Side-chain replacements in an antibody Fv directed at a YbjN domain protein

The target was the YbjN domain-containing protein from Coatesbacteria bacterium: MATPKDIEGYLDKSGYDFEKVDYGVWTINLPDLGKIAITHNEPLVVIRMKVADLPRKKGLEELYRKLLEMNSDEVVHGAFSIKGDSVILVDTLEDSKLDENELVASISSLEFAASRSIPVIKDYMGK

The starting Fv, with its heavy chain (HC) and light chain (LC) each numbered sequentially, was: VH: EVQLVESGGGLVQPGGSLRLSCAASGFTFSSYTMHWVRQAPGKGLEWVASINPGSGSTSYADSVKGRFTISADTSKNTAYLQMNSLRAEDTAVYYCARGNGTKPLAFTYLAYWGQGTLVTVSS VL: DIQMTQSPSSLSASVGDRVTITCRASQSIYRALAWYQQKPGKAPKLLIYSAVLLQSGVPSRFSGSRSGTDFTLTISSLQPEDFATYYCQQSYDSKGILTFGQGTKVEIK

The two are predicted to dock like this:
């Protein structure tokens, strides 16, 4: 079972710029992309990133379809989701047998997906 | 265990054709992208082509586009590289390799490789 | 298209030395980089994926790091079996193109 101390140790080795916000809560600053939040809520570790705000209007169905296609073709760990008026990326891990590679791979996957989504979202929002 | 076995290499004249095979075992074939990577004698590695066997989606290096065709037969767990209009610069050891999943545009690393098959294009 | 510039093209080192090999990407590729080892007559072997993650079964003397578009493979204490050529490979390209560096040959003194 990975504890918050174990997770913090993995983050120390990861090379990511992170900050402890509270017991079992960390943020990672990704230059030019934004912040990832990591929460240890036993038995789960949730890794979450807000990618964009959505306007309150119709006509976003093609963007939603494209985000779902990106989940299929481009996102290794985690997925794009809609939460309220936001596009987010989320991955959820079990803390049992969680190791450094699994945690860092999840973070790297969200970073990759976020970076690929910027021109996609911008293109649809500019229409 | 994951195994990849290439076959079909040999000597061929310029302008000729050759078909390479990559027989795969030890994993669900349609769940992983398949790749061809070549290495000319004394040179570095050059990616050639990739396929998602489930969707049929493909990609090619500019150096082979229009001449080579990657394909897969999921009933035989085999990927193929059809090489047409062969040139001297196509002389290389051709490796097949398995990607890390089905996601053709995701970051890709190649943990499993075959032994390679030599293709020599010479008069 | 994404270019990978690998350096040095060759190096000589003694058993026990710390060896460092670098790759530079022509644009940001985030952590979409892998390192491979290839011995003569053999297929390449994956060492590092996602720039920093050690592949299963690879000795812990191998490590990867990233600083911007510069990537480093380090062998902390060179062993006789580490004589090989090393390649980096990007996979950030949105068209599914993979690109290898030109390779670094590691020779023992």
């Amino acid at each position: 079972m990975a504890t918050p101390k174990d997770i913090e140790g993995y983050l120390d080795k990861s090379g990511y710029d992170f900050e402890k916000v509270d017991y079992g809560v960390w943020t990672i600053n990704l230059p030019d992309l934004g912040k990832i939040a990591i929460t240890h809520n036993e038995p789960l570790v949730v890794i979450r990133m807000k990618v964009a705000d959505l306007p309150r209007k119709k006509g976003l169905e093609e963007l939603y379809r494209k985000l779902l296609e990106m989940n299929s073709d481009e996102v290794v760990h985690g997925a794009f989701s809609i939460k309220g008026d936001s596009v987010i990326l989320v991955d959820t891990l079990e803390d049992s047998k969680l190791d450094e590679n699994e945690l860092v791979a999840s973070i790297s996957s969200l970073e990759f997906a976020a970076s690929r989504s910027i021109p996609v979202i911008k293109d649809y929002m500019g229409k | 265990e994951v195994q990849l076995v290439e076959s079909g290499g040999g000597l061929v004249q310029p302008g000729g054709s050759l078909r390479l095979s990559c027989a795969a075992s030890g994993f669900t074939f349609s769940s992983y992208t398949m790749h061809w990577v070549r290495q000319a004698p004394g040179k570095g590695l050059e990616w050639v082509a990739s396929i998602n066997p489930g969707s049929g989606s493909t990609s090619y290096a500019d150096s082979v586009k229009g001449r080579f065709t990657i394909s897969a037969d999921t009933s035989k767990n085999t990927a193929y590289l059809q090489m047409n209009s062969l040139r001297a610069e196509d002389t290389a050891v051709y490796y097949c390799a398995r990607g890390n999943g089905t996601k053709p545009l995701a970051f890709t690393y190649l943990a499993y490789w075959g032994q390679g098959t030599l293709v020599t294009v010479s008069s | 298209d994404i270019q990978m510039t690998q350096s040095p093209s060759s190096l000589s080192a003694s058993v026990g030395d710390r060896v460092t090999i670098t790759c530079r990407a022509s644009q940001s590729i985030y952590r979409a980089l892998a390192w491979y080892q290839q011995k003569p007559g053999k297929a390449p072997k994956l060492l590092i994926y996602s720039a920093v993650l050690l592949q299963s079964g690879v000795p812990s003397r191998f490590s990867g790091s990233r600083s911007g578009t510069d990537f480093t493979l380090t062998i902390s204490s060179l062993q006789p079996e580490d004589f090989a050529t090393y390649y980096c490979q990007q996979s950030y390209d949105s068209k599914g193109i993979l690109t290898f560096g030109q390779g670094t040959k590691v020779e023992i003194k």

All structures and effects reported here were computed, and remain plausible predictions that no measurement has verified.

The first trial changed HC alanine 106 to methionine and LC tyrosine 49 to asparagine. The alanine, in CDR-H3, formed a main-chain hydrogen bond with target Asp73 and lay against target Glu74, while the framework tyrosine only grazed target Asn101. Computed binding went down sharply. The variant could not be placed reliably on the target, and neither replacement could be blamed alone.

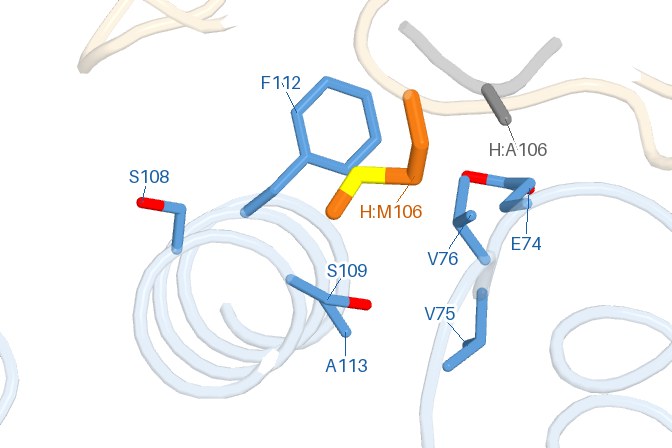
HC alanine 106 (gray) to methionine (orange), overlaid on the earlier pose, with target residues including Glu74, Val75, Val76 and Phe112 in blue. Dashes in these pictures mark polar contacts in a single prediction; the description keeps to bonds found in a majority of the models.

HC proline 104, a CDR-H3 residue resting on target Asp73, was next changed to isoleucine. This was predicted to improve binding, and the variant became the parent sequence. The isoleucine made no lasting contact, and HC Leu105 and Ala106 lost their main-chain bonds to target Asp73, but HC Phe107 reached target Ser109 and LC Tyr49 hydrogen-bonded to target Asn101. Removing the rigid proline may have let the loop settle more favorably.

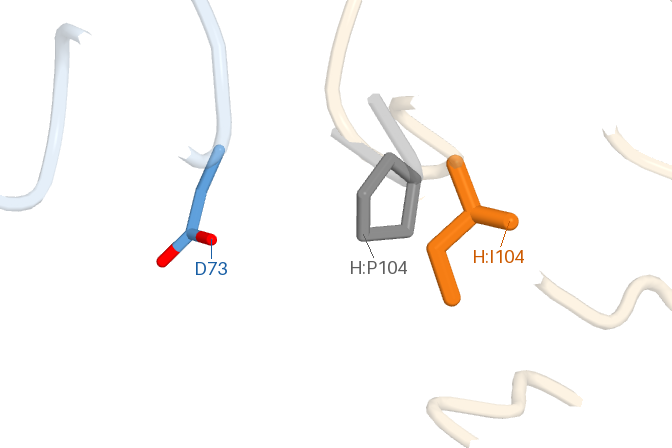
HC proline 104 to isoleucine, beside target Asp73.

The third trial combined LC tyrosine 30 to leucine with LC tyrosine 49 to tryptophan. The former tyrosine, in CDR-L1, lay across target Leu33, Glu111 and Ser115, and the latter bonded to target Asn101. The pair was predicted to impair binding severely. Leucine retained only target Glu111, and tryptophan exchanged the hydrogen bond for contact with target Ala105. Either loss could have been responsible.

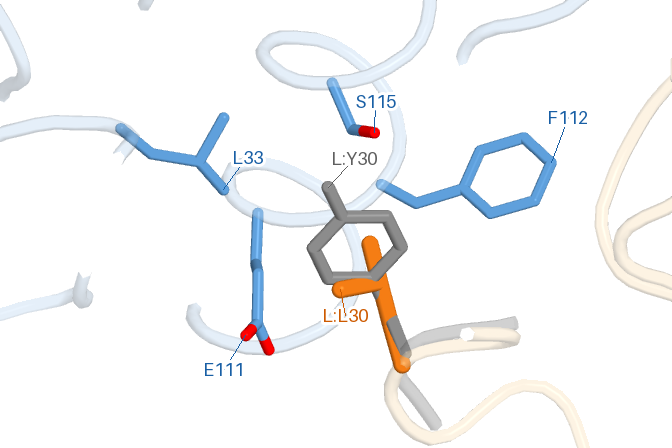
LC tyrosine 30 to leucine, with target Leu33, Glu111, Phe112 and Ser115.

In CDR-H3, HC phenylalanine 107, which touched target Val76, Ser109 and Phe112, was changed to methionine. Computed binding went up, and the replacement was carried forward. Methionine touched only target Phe112, so the contacts did not explain the gain, although a flexible nonpolar chain may have fitted that ring more comfortably.

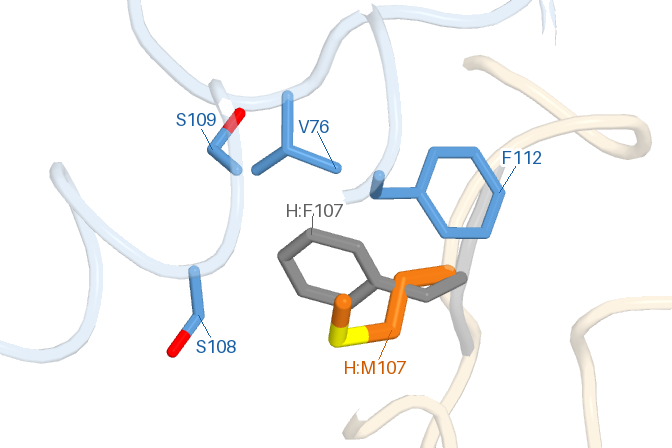
HC phenylalanine 107 to methionine, among target Val76, Ser108, Ser109 and Phe112.

The fifth trial changed LC tyrosine 92 to arginine in CDR-L3. The tyrosine lay along the target helix at Phe112, Ser115 and Arg116, hydrogen-bonding to the serine and, through its backbone, to the arginine. The replacement was predicted to diminish binding greatly. The new residue preserved much of this arrangement but brought a positive charge close to target Arg116, making repulsion a likely cause. Farther away, hydrogen bonds from LC Arg31 to target Tyr16 and from LC Leu54 to target Asn101 disappeared.

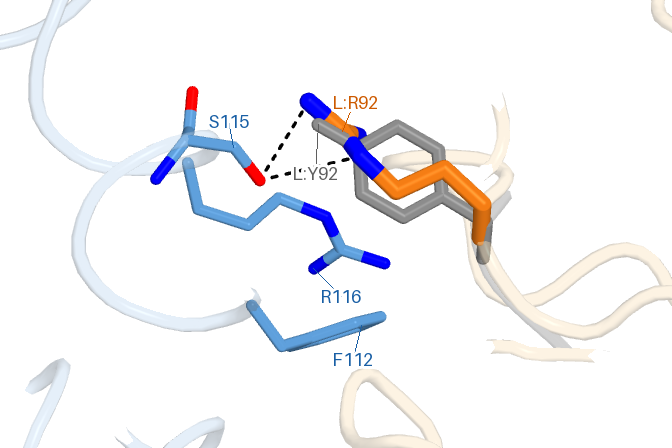
LC tyrosine 92 to arginine, with target Phe112, Ser115 and Arg116.

The neighboring LC aspartate 93, whose backbone hydrogen-bonded to target Arg116, was then changed to isoleucine. Computed binding went down steeply. Isoleucine lost the bond and only brushed that arginine. The aspartate side chain may have held the loop in a suitable shape, or offered a favorable opposite charge nearby.

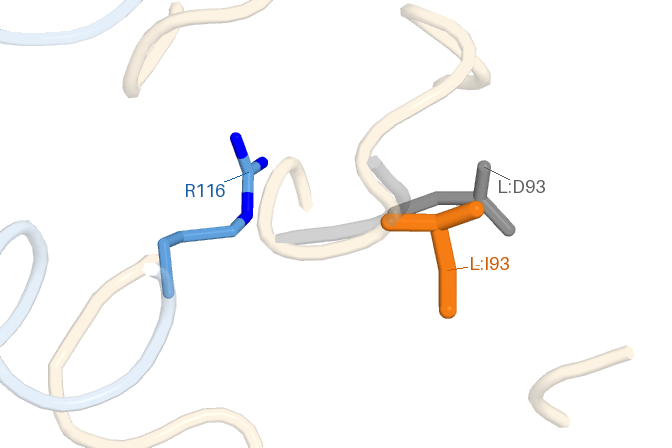
LC aspartate 93 to isoleucine, beside target Arg116.

The seventh trial paired LC tyrosine 30 to phenylalanine with LC tyrosine 49 to asparagine. In the parent sequence, the first still covered target Leu33, Glu111 and Ser115, and the second bonded to target Asn101. Together the replacements were predicted to impair binding. Phenylalanine kept the same partners, whereas the short asparagine had no stable contact. This pointed to the lost bond at LC position 49, although a role for the hydroxyl of LC Tyr30 could not be excluded.

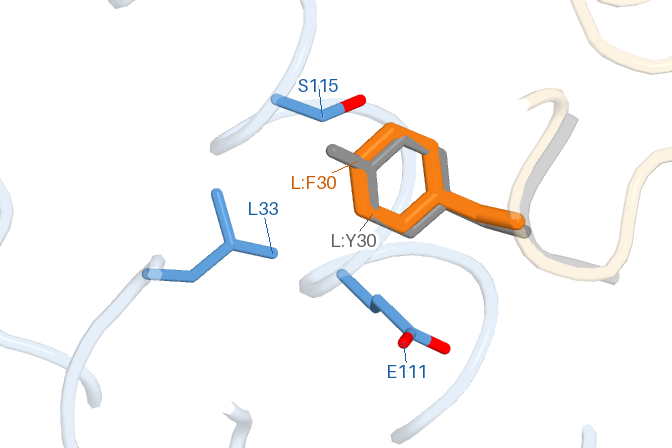
LC tyrosine 30 to phenylalanine, with target Leu33, Glu111 and Ser115.

LC alanine 32, which sat against target Phe112 from CDR-L1, was changed to tyrosine. This was predicted to diminish binding strongly. No dependable bound arrangement emerged, perhaps because a space suited to a methyl group could not hold an aromatic ring.

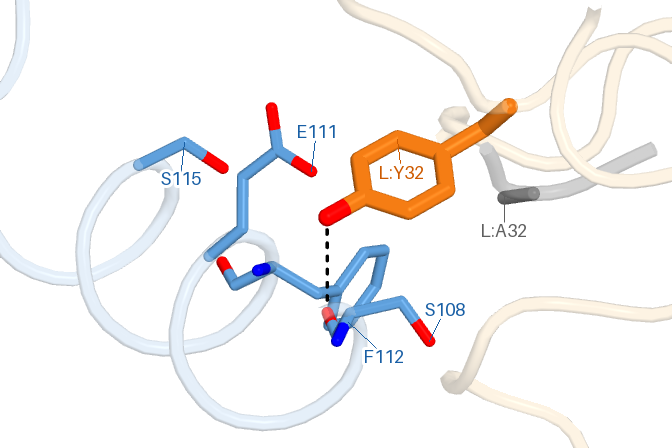
LC alanine 32 to tyrosine, with target Ser108, Glu111, Phe112 and Ser115.

In the same loop, the ninth trial changed LC tyrosine 30 to isoleucine and LC arginine 31 to leucine. The tyrosine spanned target Leu33, Glu111 and Ser115, while the arginine touched target Tyr16 and Ser108 and hydrogen-bonded to Tyr16 and the Ser14 backbone. Computed binding went down by a wide margin. Isoleucine missed target Leu33, leucine merely leaned on target Ser108 and Glu111, and LC Tyr49 lost its hydrogen bond. The aliphatic residues probably lacked the necessary reach and polar groups, though their effects were not separated.

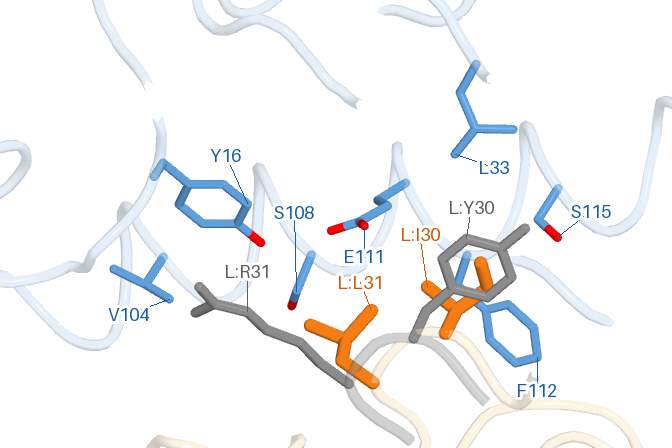
LC tyrosine 30 to isoleucine and arginine 31 to leucine, with target residues including Tyr16, Leu33, Ser108 and Glu111.

HC alanine 106, by then touching only target Glu74, was changed to lysine. The replacement was predicted to impair binding heavily. Lysine spread over target Asp73 to Val76 and bonded to the Val75 backbone, but HC Lys103 lost its own bonds to the backbone of target Asn71 and Val75. The new lysine appeared to compete with the existing one for the same site, displacing a more valuable interaction.

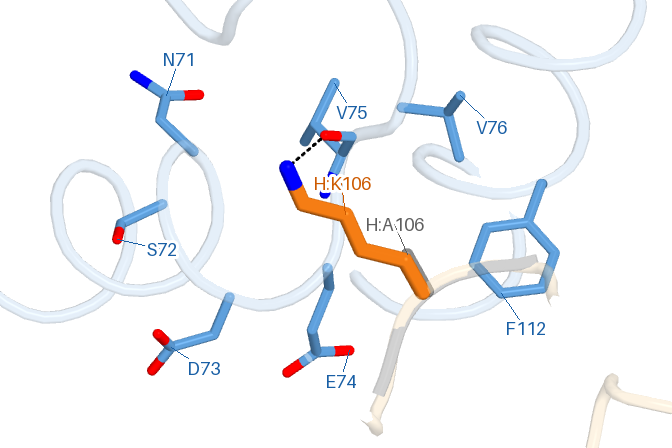
HC alanine 106 to lysine, with target Asn71 through Val76 and Phe112.

The eleventh trial changed HC threonine 33 to serine in CDR-H1 and HC alanine 111 to aspartate in CDR-H3. Neither original residue had a persistent contact with the target. The pair was predicted to boost binding, and both entered the parent sequence. The new residues also made no stable contact, and HC Leu105 ceased to touch target Glu74. The contacts thus left the gain unexplained, and either replacement might have acted indirectly through loop shape.

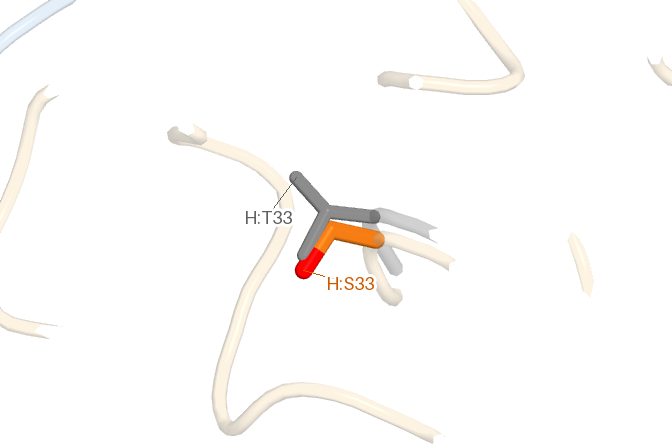
HC threonine 33 to serine, with no target residue near enough to be shown.

LC valine 52 in CDR-L2, which skimmed target Ser14 and Val104, was changed to tyrosine. Computed binding was essentially unchanged, and the parent sequence kept its valine. The ring rested on target Gly15, a loop contact that apparently added little.

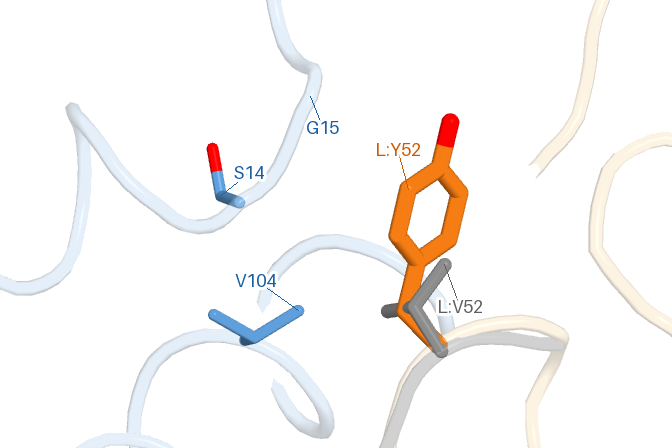
LC valine 52 to tyrosine, with target Ser14, Gly15 and Val104.

The thirteenth trial changed LC arginine 31 to lysine, at the position that bonded to target Ser14 and Tyr16 and touched target Ser108. Although the charge was conserved, computed binding went down markedly. Lysine turned instead to a salt bridge with target Glu111. HC Lys103 and Leu105 gained contacts around target Ser72 and Glu74, but LC Tyr49 lost its bond and LC Leu53 withdrew from target Asn101 and Val104. The position therefore seemed to need the length and hydrogen-bonding geometry of arginine.

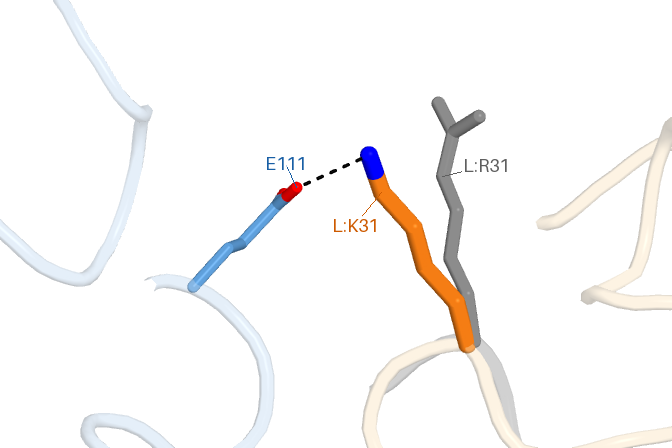
LC arginine 31 to lysine near target Glu111, with the earlier binder overlaid on the new pose.

LC arginine 31 to valine was then combined with LC tyrosine 92 to leucine. The arginine engaged target Ser14, Tyr16 and Ser108, and the tyrosine engaged target Phe112, Ser115 and Arg116. These replacements were predicted to diminish binding drastically. Valine reached only target Ser108, while leucine kept target Phe112 and the backbone bond to Arg116 but lost Ser115. HC Leu105 also left target Asp73, and the LC Tyr49 bond broke again. The loss of side-chain hydrogen bonds at either replaced position plausibly contributed.

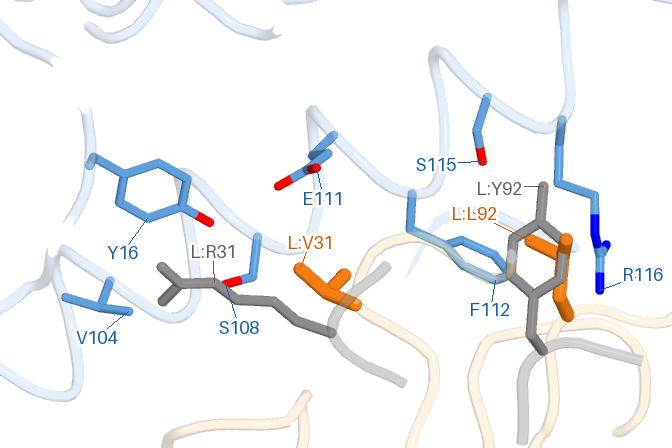
LC arginine 31 to valine and tyrosine 92 to leucine, with target residues including Tyr16, Ser108, Phe112, Ser115 and Arg116.

The best design carried HC threonine 33 to serine, proline 104 to isoleucine, phenylalanine 107 to methionine and alanine 111 to aspartate. Its interface was modelled with confidence, and its predicted binding far exceeded that of the starting Fv. Its sequence was: VH: EVQLVESGGGLVQPGGSLRLSCAASGFTFSSYSMHWVRQAPGKGLEWVASINPGSGSTSYADSVKGRFTISADTSKNTAYLQMNSLRAEDTAVYYCARGNGTKILAMTYLDYWGQGTLVTVSS VL: DIQMTQSPSSLSASVGDRVTITCRASQSIYRALAWYQQKPGKAPKLLIYSAVLLQSGVPSRFSGSRSGTDFTLTISSLQPEDFATYYCQQSYDSKGILTFGQGTKVEIK

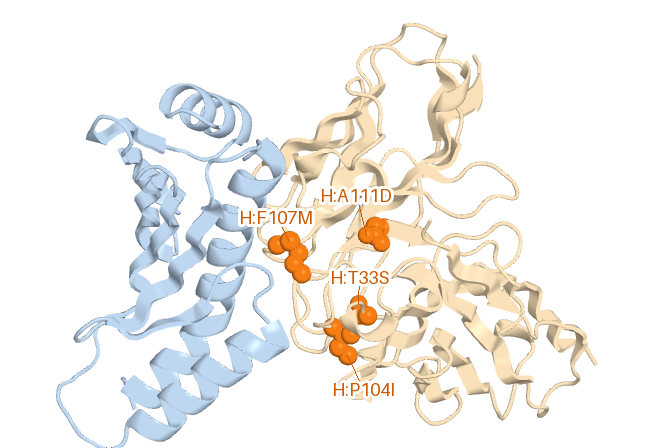
The final complex, with the target in pale blue, the binder in pale orange and the side chains that differ from the start as orange spheres.

Overall, the predictions favored a binder that surrounded target Phe112 with a small residue at LC 32, a flexible nonpolar one at HC 107 and a tyrosine at LC 92 that also bonded to target Ser115. They favored arginine at LC 31 for target Ser14 and Tyr16, and aspartate at LC 93 beside target Arg116. Paired replacements suggested, less firmly, an aromatic ring at LC 30 to reach target Leu33 and tyrosine at LC 49 for target Asn101. HC Lys103 at the backbone of target Asn71 and Val75, LC Leu53 against the target helix and the salt bridge from LC Arg66 to target Glu111 also supported the modelled interface, but were never varied. The predictions disfavored bulk at LC 32, long side chains at HC 106, positive charge near target Arg116 and the exchange of hydrogen-bonding LC residues for aliphatic ones. They rewarded keeping the LC contacts intact while adjusting the HC loops, even at positions that did not touch the target.